A binder at this site on endoribonuclease YoeB from Oribacterium sinus must accommodate several kinds of chemistry at once. Exposed backbone along a strand offers hydrogen bonds, while the neighbouring helices set aromatic and aliphatic side chains beside acidic ones, with lysines elsewhere across the surface. The binder is a nanobody, numbered sequentially along its chain and not by an antibody scheme. All structures and binding outcomes here are computed, and none comes from an experiment.

Target sequence: MYELKFTKQASKDYKKALQSNLKDIFEKILDELEQNPYQPPTEKLLGYPIPTFSKRVNIKHRIVYNVDNENNVVKILSMWSHYETI

Starting nanobody: QVQLVESGGGLVQAGGSLRLSCAASESTSDVYHIGWFRQAPGPEREFVATIKTIRGRPYYRNSVKGRFTISRDNAKNTVYLQMNNMKPEDTAVYYCAASVDDEPGNPVYYKYWGQGTQVTVSS

Structure prediction before any mutation:
């Protein structure tokens, strides 16, 4: 079981999510992250000092988070980001 | 700017109950927790309980767990502390406070503070 923590940007994004038709999807994914932040599907993002991942919500939105296994913390970095192909 | 106004303090017999309210002037994006600290005679403010503004997770000091319940009414921007089975050691000035960091119990991270409300538990 992981504790979710939110950056300032992620807190703003969460408010947007609650006011959208995607509220239930976002809450479901956040519940999944509390249980297992490694549950597929997720994309590992390279170049970060701690394990950092992206979960797709839909074609437009994704949740970006990192995992601190020593403290059982998932830090939500953003959750309203538009998906862009690299 | 967040302004916090406490109410509901007073005198209660040991074993009794009180409900404190903390009305916030507005919800701000930089507030992570709204909660309660208390100060008995002495220099130290003691963490009591706090509630996370996102998803409503509560945190309690161990000595109040099971006796106190914190809750939030998002529509009214108000946080409540229901205090049951009160003991003389709960006597203190109770301060509502709002944090600017996602760390629940450390007063250093609480930027906004109310004026305090006296709670007295008589034996």
């Amino acid at each position: 079981m992981y504790e979710l923590k939110f950056t300032k940007q992620a807190s703003k994004d969460y408010k947007k999510a609650l006011q959208s038709n995607l509220k239930d999807i976002f809450e479901k994914i956040l519940d999944e992250l509390e249980q297992n932040p490694y549950q597929p599907p997720t994309e590992k993002l390279l170049g970060y000092p701690i394990p950092t991942f992206s979960k797709r919500v839909n074609i437009k939105h994704r949740i970006v988070y990192n995992v601190d296994n020593e403290n059982n913390v998932v830090k939500i970095l953003s959750m309203w980001s538009h998906y862009e192909t690299i | 700017q967040v302004q916090l106004v406490e109410s509901g303090g007073g005198l209660v017999q040991a074993g009794g109950s009180l409900r404190l309210s903390c009305a916030a002037s507005e919800s701000t994006s930089d507030v992570y927790h709204i909660g309660w600290f208390r100060q008995a005679p002495g220099p130290e403010r003691e963490f009591v309980a706090t509630i996370k503004t996102i998803r409503g997770r509560p945190y309690y000091r161990n000595s109040v767990k099971g006796r106190f319940t914190i809750s939030r009414d998002n529509a009214k921007n108000t946080v409540y502390l229901q205090m049951n089975n009160m003991k003389p050691e709960d006597t203190a000035v109770y301060y509502c406070a709002a944090s600017v960091d996602d760390e629940p119990g450390n007063p250093v991270y609480y930027k906004y503070w109310g004026q305090g409300t006296q709670v007295t538990v008589s034996s």

In the starting model, CDR2 runs from the strand at target Glu3 and Leu4 to the helices carrying Tyr14 and Leu30. CDR1 reaches target Phe6, Lys8 and Lys15, and CDR3 meets target Lys5 and Phe6. Each design is made from, and compared with, the baseline, meaning the best design so far. Mutations always refer to the nanobody.

Y32K, in CDR1, is predicted to bind more weakly. The original tyrosine hydrogen-bonds to the backbone of target Phe6 and Lys8, whereas the lysine design cannot be placed reliably. Losing the ring and adding positive charge near target Lys8 may both contribute.

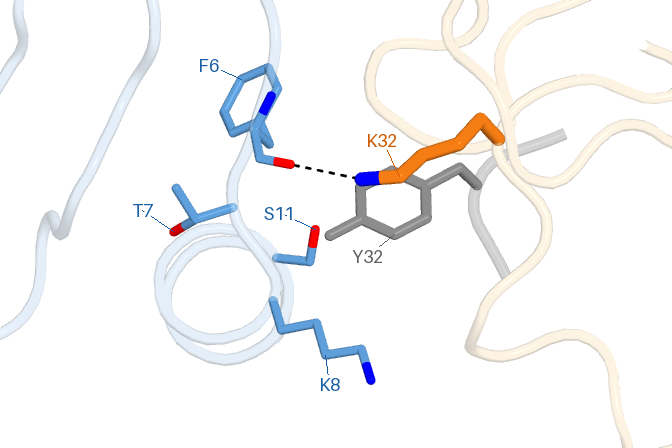
Y32K beside target Phe6, Thr7, Lys8 and Ser11, with the old side chain in gray, the new one in orange and target residues in blue. Here and below, any dashes link polar atoms that lie close in one sampled model; the description keeps to bonds found in a majority of the models.

S29D, also in CDR1, ranks about level with the baseline and is not kept. Serine only grazes target Ser11 and Lys15, while aspartate forms a salt bridge with Lys15. The cost of desolvating the charges may offset their attraction.

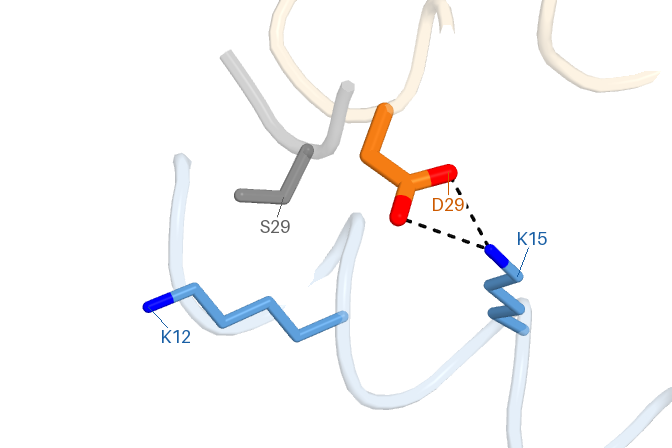
S29D with target Lys12 and Lys15.

The CDR3 mutation D101T is predicted to be tolerated, without gain, so the baseline stands. Neither aspartate nor threonine maintains contact with the target, suggesting that this charge matters little to recognition.

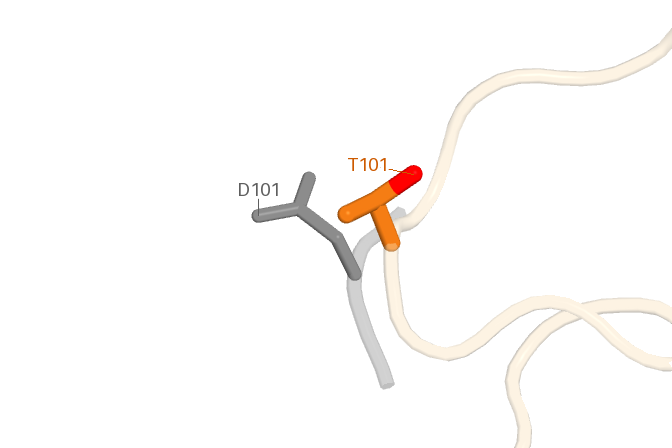
D101T, with no target residue near enough to draw.

I54L+R55G, in CDR2, ranks far lower. Binder Ile54 rests against target Phe6, Ser11 and Tyr14. Binder Arg55 lies along target Leu4, Tyr14 and Leu30 and forms salt bridges with Glu27, Asp31 and Glu34. The mutant has no dependable binding geometry. Glycine removes both nonpolar surface and charge, and leucine moves a branch point, but their effects cannot be separated.

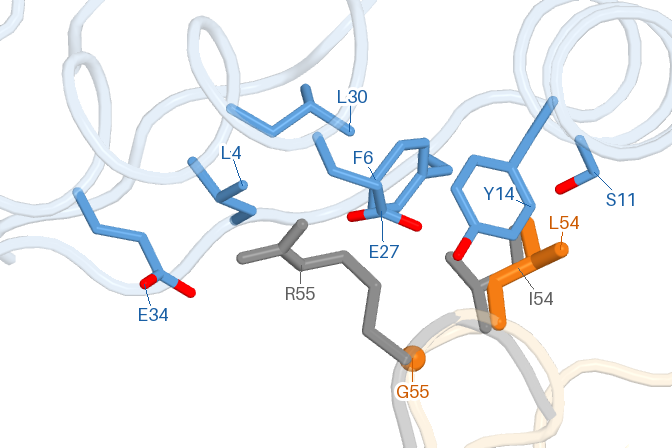
I54L+R55G laid onto the earlier pose, with target Phe6, Tyr14, Glu27, Leu30 and Glu34 among the residues shown.

With K52Q, the nanobody is less likely to bind, by the model. This CDR2 lysine donates a hydrogen bond to the backbone of target Leu4, and the placement of the binder becomes uncertain without it. Glutamine is also a donor, but is perhaps too short, or too weak without the charge.

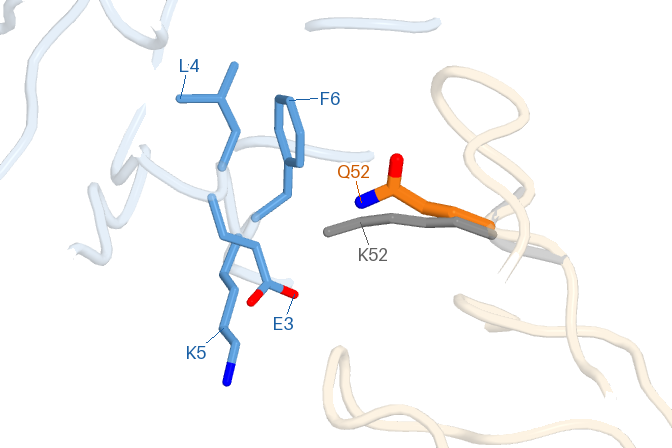
K52Q alongside target Glu3, Leu4, Lys5 and Phe6.

Y32M+R55K is predicted to be severely damaging. No convincing complex emerges. Methionine cannot reproduce the tyrosine's hydrogen bonds to the target backbone, and lysine, though still positive, lacks the broad guanidinium group with which arginine spans the target's acidic cluster. Either change could be responsible.

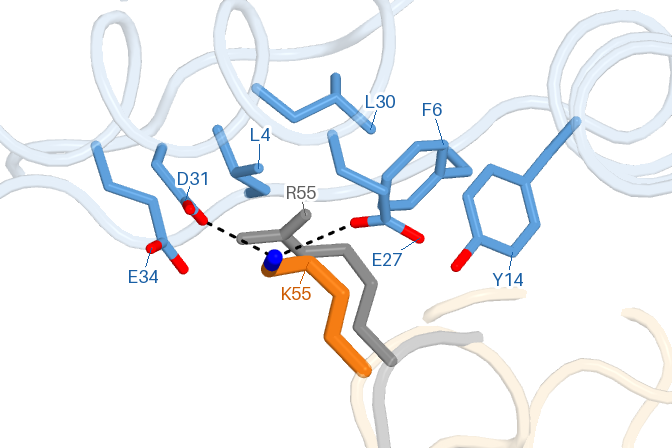
R55K among target residues including Tyr14, Glu27, Asp31 and Glu34.

Combining T28Q+D102S gives much weaker predicted binding. In the baseline, the backbone of CDR1 Thr28 hydrogen-bonds to target Lys15, while CDR3 Asp102 lies against target Lys5 and bonds to the backbone of Phe6. The new contacts cannot be assigned with confidence. Serine may be too short to replace the aspartate, although an effect of the glutamine is not excluded.

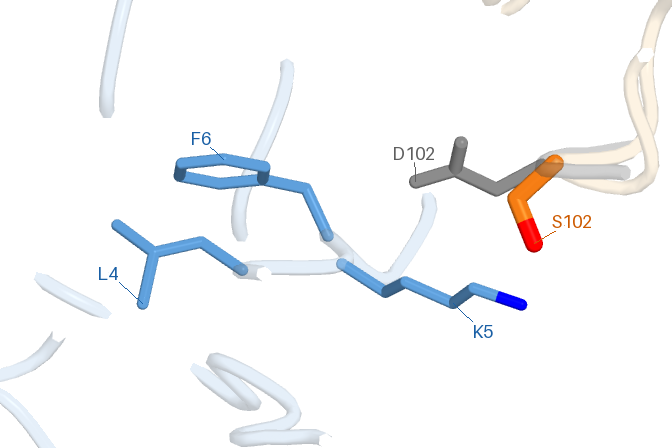
D102S superimposed on the earlier pose, with target Leu4, Lys5 and Phe6.

K52F+R55M ranks far below the baseline. Binder Lys52 loses the amine that bonds to target Leu4, binder Arg55 loses the charge that meets the acidic helix, and the model finds no reliable arrangement. Nonpolar surface apparently does not compensate for these combined losses.

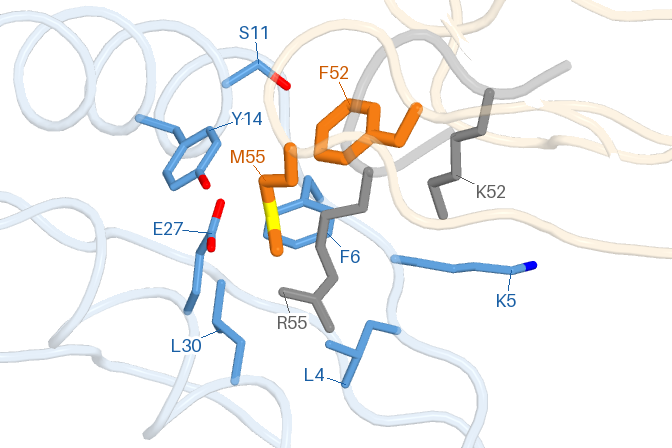
K52F+R55M near target residues including Leu4, Phe6, Tyr14, Glu27 and Leu30.

By the model, R57K+D102W is much less likely to bind. CDR2 Arg57 originally lies against target Glu3 and pairs with its charge; the mutant's interface is unresolved. Lysine shortens that reach, while tryptophan puts a bulky ring where binder Asp102 meets the target backbone. The penalty cannot be apportioned between them.

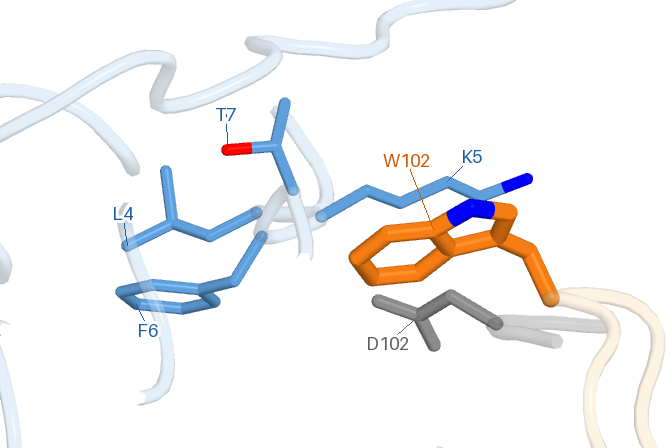
D102W with target Leu4, Lys5, Phe6 and Thr7.

Y32F+D101T is predicted to bind more tightly and becomes the baseline. Binder Phe32 gives up the tyrosine's hydrogen bonds and instead nestles against target Phe6, Thr7, Lys8 and Ser11. Binder residue 101 still makes no lasting contact. Because D101T alone is neutral, Y32F probably supplies the gain, perhaps because the ring sits more snugly with no hydroxyl to accommodate.

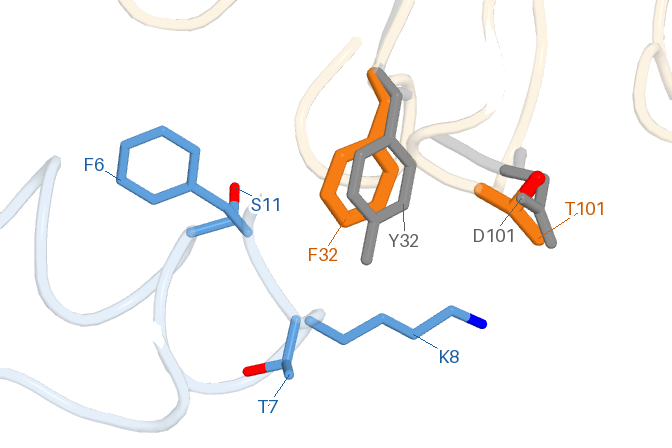
Y32F+D101T, shown with target Phe6, Thr7, Lys8 and Ser11.

On this baseline, S29D leaves the ranking essentially unchanged and is not retained. Binder Ser29 now hydrogen-bonds through its backbone to target Lys15. Aspartate preserves that bond and adds a salt bridge to the same lysine, so an extra contact need not improve a design.

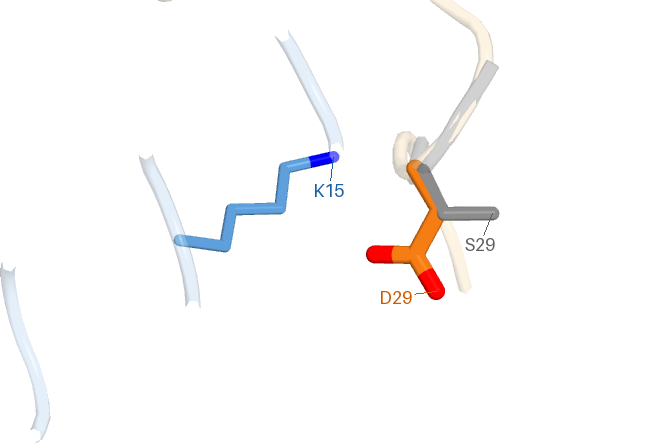
S29D next to target Lys15.

R55K+D102E sharply weakens predicted binding. Both charges are conserved, yet the model no longer settles on a trustworthy complex. The contacts of binder Arg55 with the acidic helix, of binder Asp102 with target Lys5 and Phe6, or both, appear to depend on side-chain shape and length as well as charge.

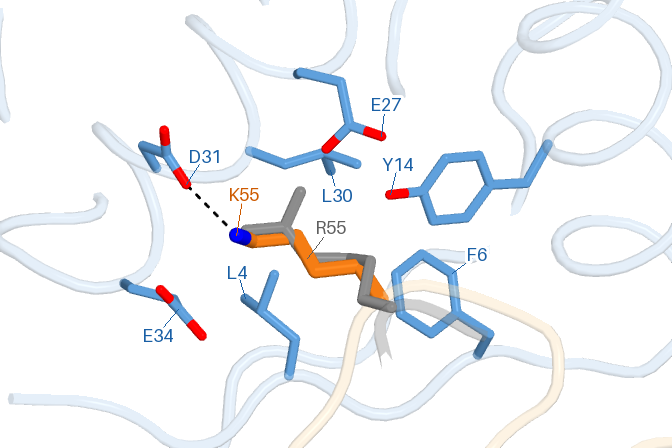
R55K with target residues including Tyr14, Glu27, Leu30, Asp31 and Glu34.

Y59P, in CDR2, is predicted to be highly damaging. The tyrosine both leans on target Glu3 and hydrogen-bonds to it, whereas the proline design has no well-defined binding mode. Proline removes the ring and hydroxyl and may also distort the backbone supporting the loop.

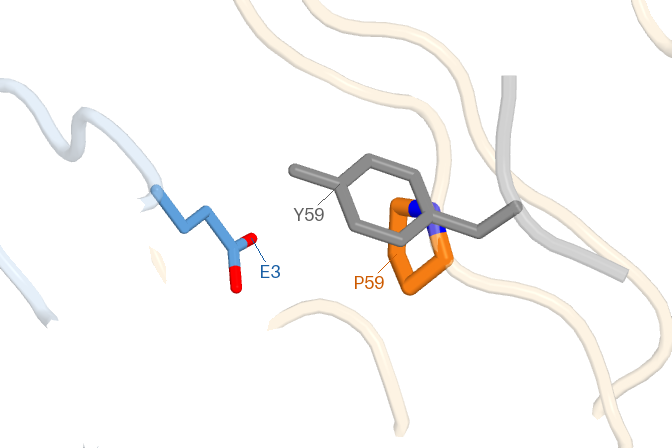
Y59P beside target Glu3.

G105Y, in CDR3, ranks higher and is carried forward. Neither glycine nor tyrosine touches the target consistently, so the contacts do not explain the gain. Replacing a flexible glycine might steady the loop, but this is conjecture.

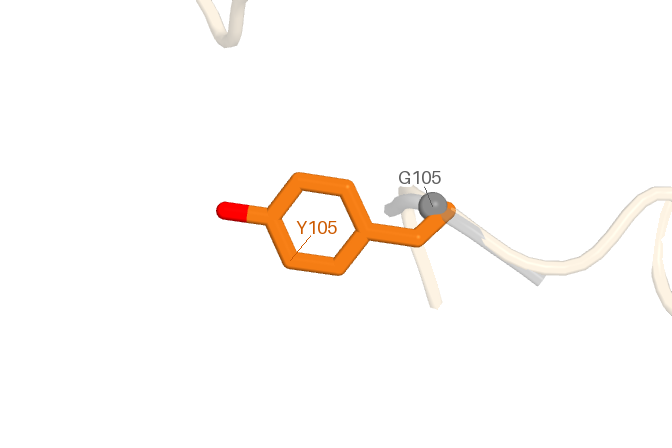
G105Y, with no target residue within drawing range.

V31I makes no appreciable difference to predicted binding, and the baseline is unchanged. This CDR1 position has no persistent target contact with either side chain, so the added carbon presumably finds nothing to engage.

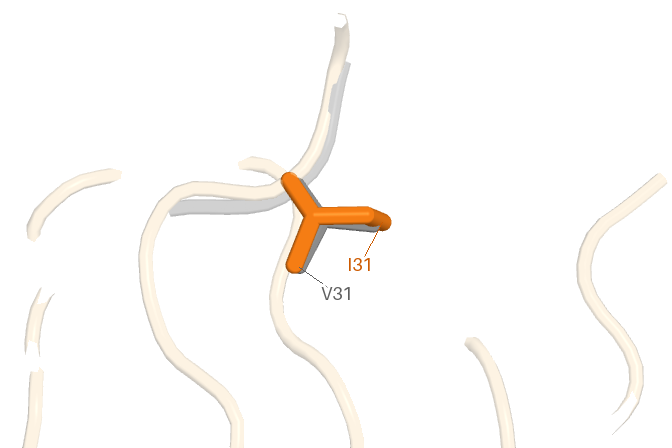
V31I, with no target residue close enough to appear.

The design K52N+R55H is far less likely to bind, according to the model. Its position on the target is uncertain. Asparagine may fall short of the target Leu4 backbone that lysine reaches, and histidine, shorter than arginine and mostly neutral, seems a poor partner for the acidic cluster.

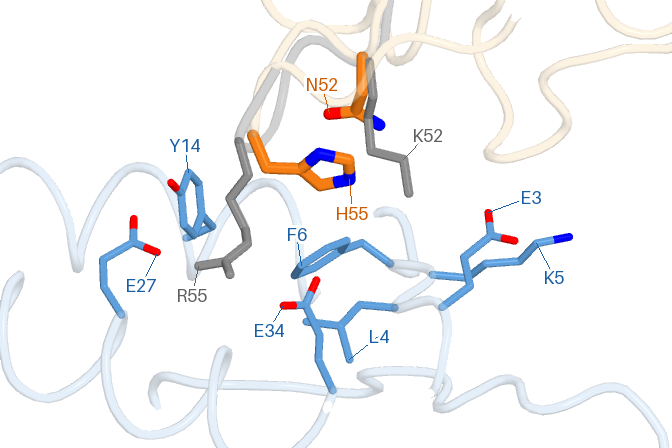
K52N+R55H overlaid on the earlier pose, with target residues including Leu4, Tyr14, Glu27 and Glu34.

I54Y ranks much lower. Isoleucine fits against target Phe6, Ser11 and Tyr14, but tyrosine yields no credible docked structure. This single mutation shows that the position is sensitive in its own right, plausibly because the space is too tight for a large ring with a polar tip.

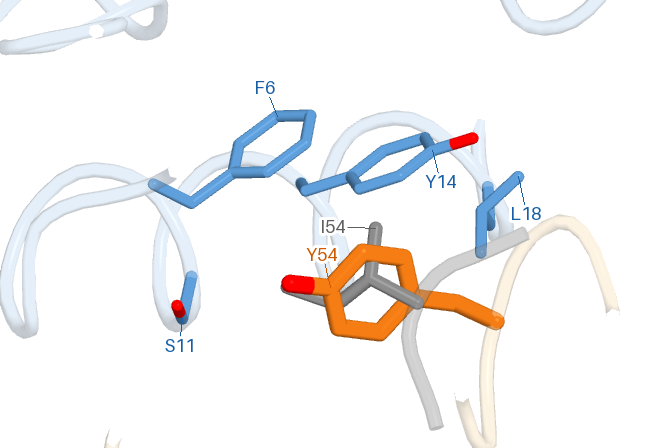
I54Y among target Phe6, Ser11, Tyr14 and Leu18.

For R55Q+D102S, the prediction is much weaker binding. Glutamine cannot form the arginine's salt bridges, and serine may not reach the target Phe6 backbone as aspartate does. The resulting interface is too uncertain to describe, suggesting that neutral polar groups cannot serve at both positions together.

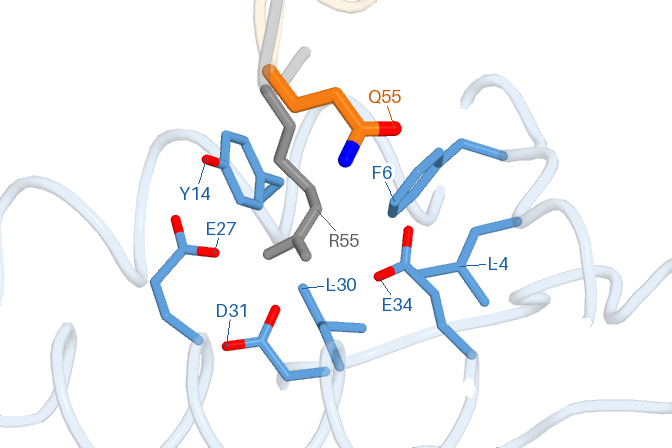
R55Q placed on the earlier pose, with target residues including Tyr14, Glu27, Asp31 and Glu34.

S29D+P58L is predicted to be advantageous, and both mutations are kept. Binder Asp29 retains the serine's backbone hydrogen bond to target Lys15, here without a salt bridge. CDR2 residue 58 has no stable target contact as proline or leucine, so the contacts leave the gain unexplained. The neutrality of S29D on earlier baselines hints at a conformational effect of P58L, but that mutation is not tested alone.

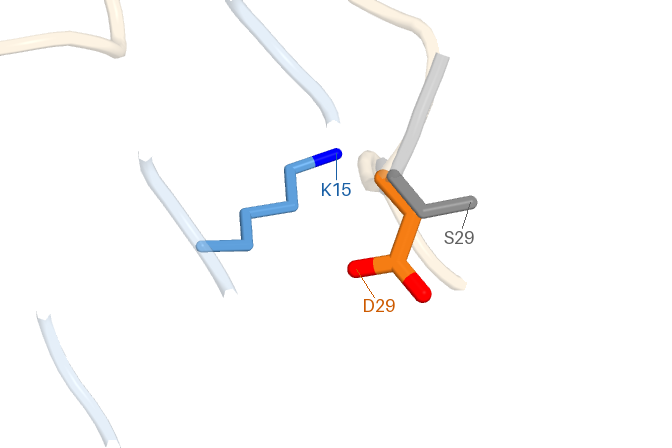
S29D shown with target Lys15.

The best design overall is S29D+Y32F+P58L+D101T+G105Y, which ranks far above the starting nanobody and has a confidently predicted interface.

Final nanobody: QVQLVESGGGLVQAGGSLRLSCAASESTDDVFHIGWFRQAPGPEREFVATIKTIRGRLYYRNSVKGRFTISRDNAKNTVYLQMNNMKPEDTAVYYCAASVTDEPYNPVYYKYWGQGTQVTVSS

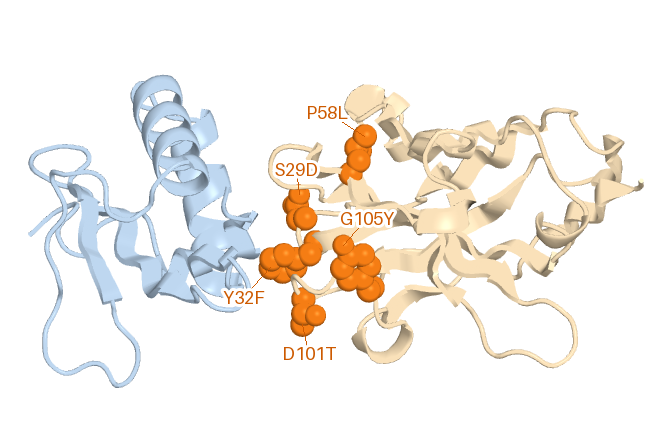
The whole final complex, with the target in pale blue, the binder in pale orange and side chains that differ from the start as orange spheres.

For this target, the predictions favor a binder that combines closely fitted nonpolar groups with polar side chains of the appropriate reach. In CDR2, compact Ile54 fits against target Phe6, Ser11 and Tyr14, while Arg55 crosses target Tyr14 and Leu30 to meet Glu27, Asp31 and Glu34. Along the strand, binder Lys52 and Asp102 bond to the backbone of target Leu4 and Phe6, respectively. Binder Tyr59 and Arg57 cover target Glu3, and binder Glu103 pairs with target Lys5. In CDR1, phenylalanine appears preferable to tyrosine at position 32, and target Lys15 is held through the binder's backbone, with no evident benefit from an added salt bridge.

The predictions disfavor lysine at binder position 32, glutamine at 52, a bulky tyrosine at 54 and proline at 59. They also favor leaving Arg55 and Asp102 intact, since every design replacing either ranks far lower, even with charge conserved, although all such designs carry a second mutation. With that core preserved, the model favors exploring loop positions without steady target contacts, as with Tyr105 and, in combination with Asp29, Leu58.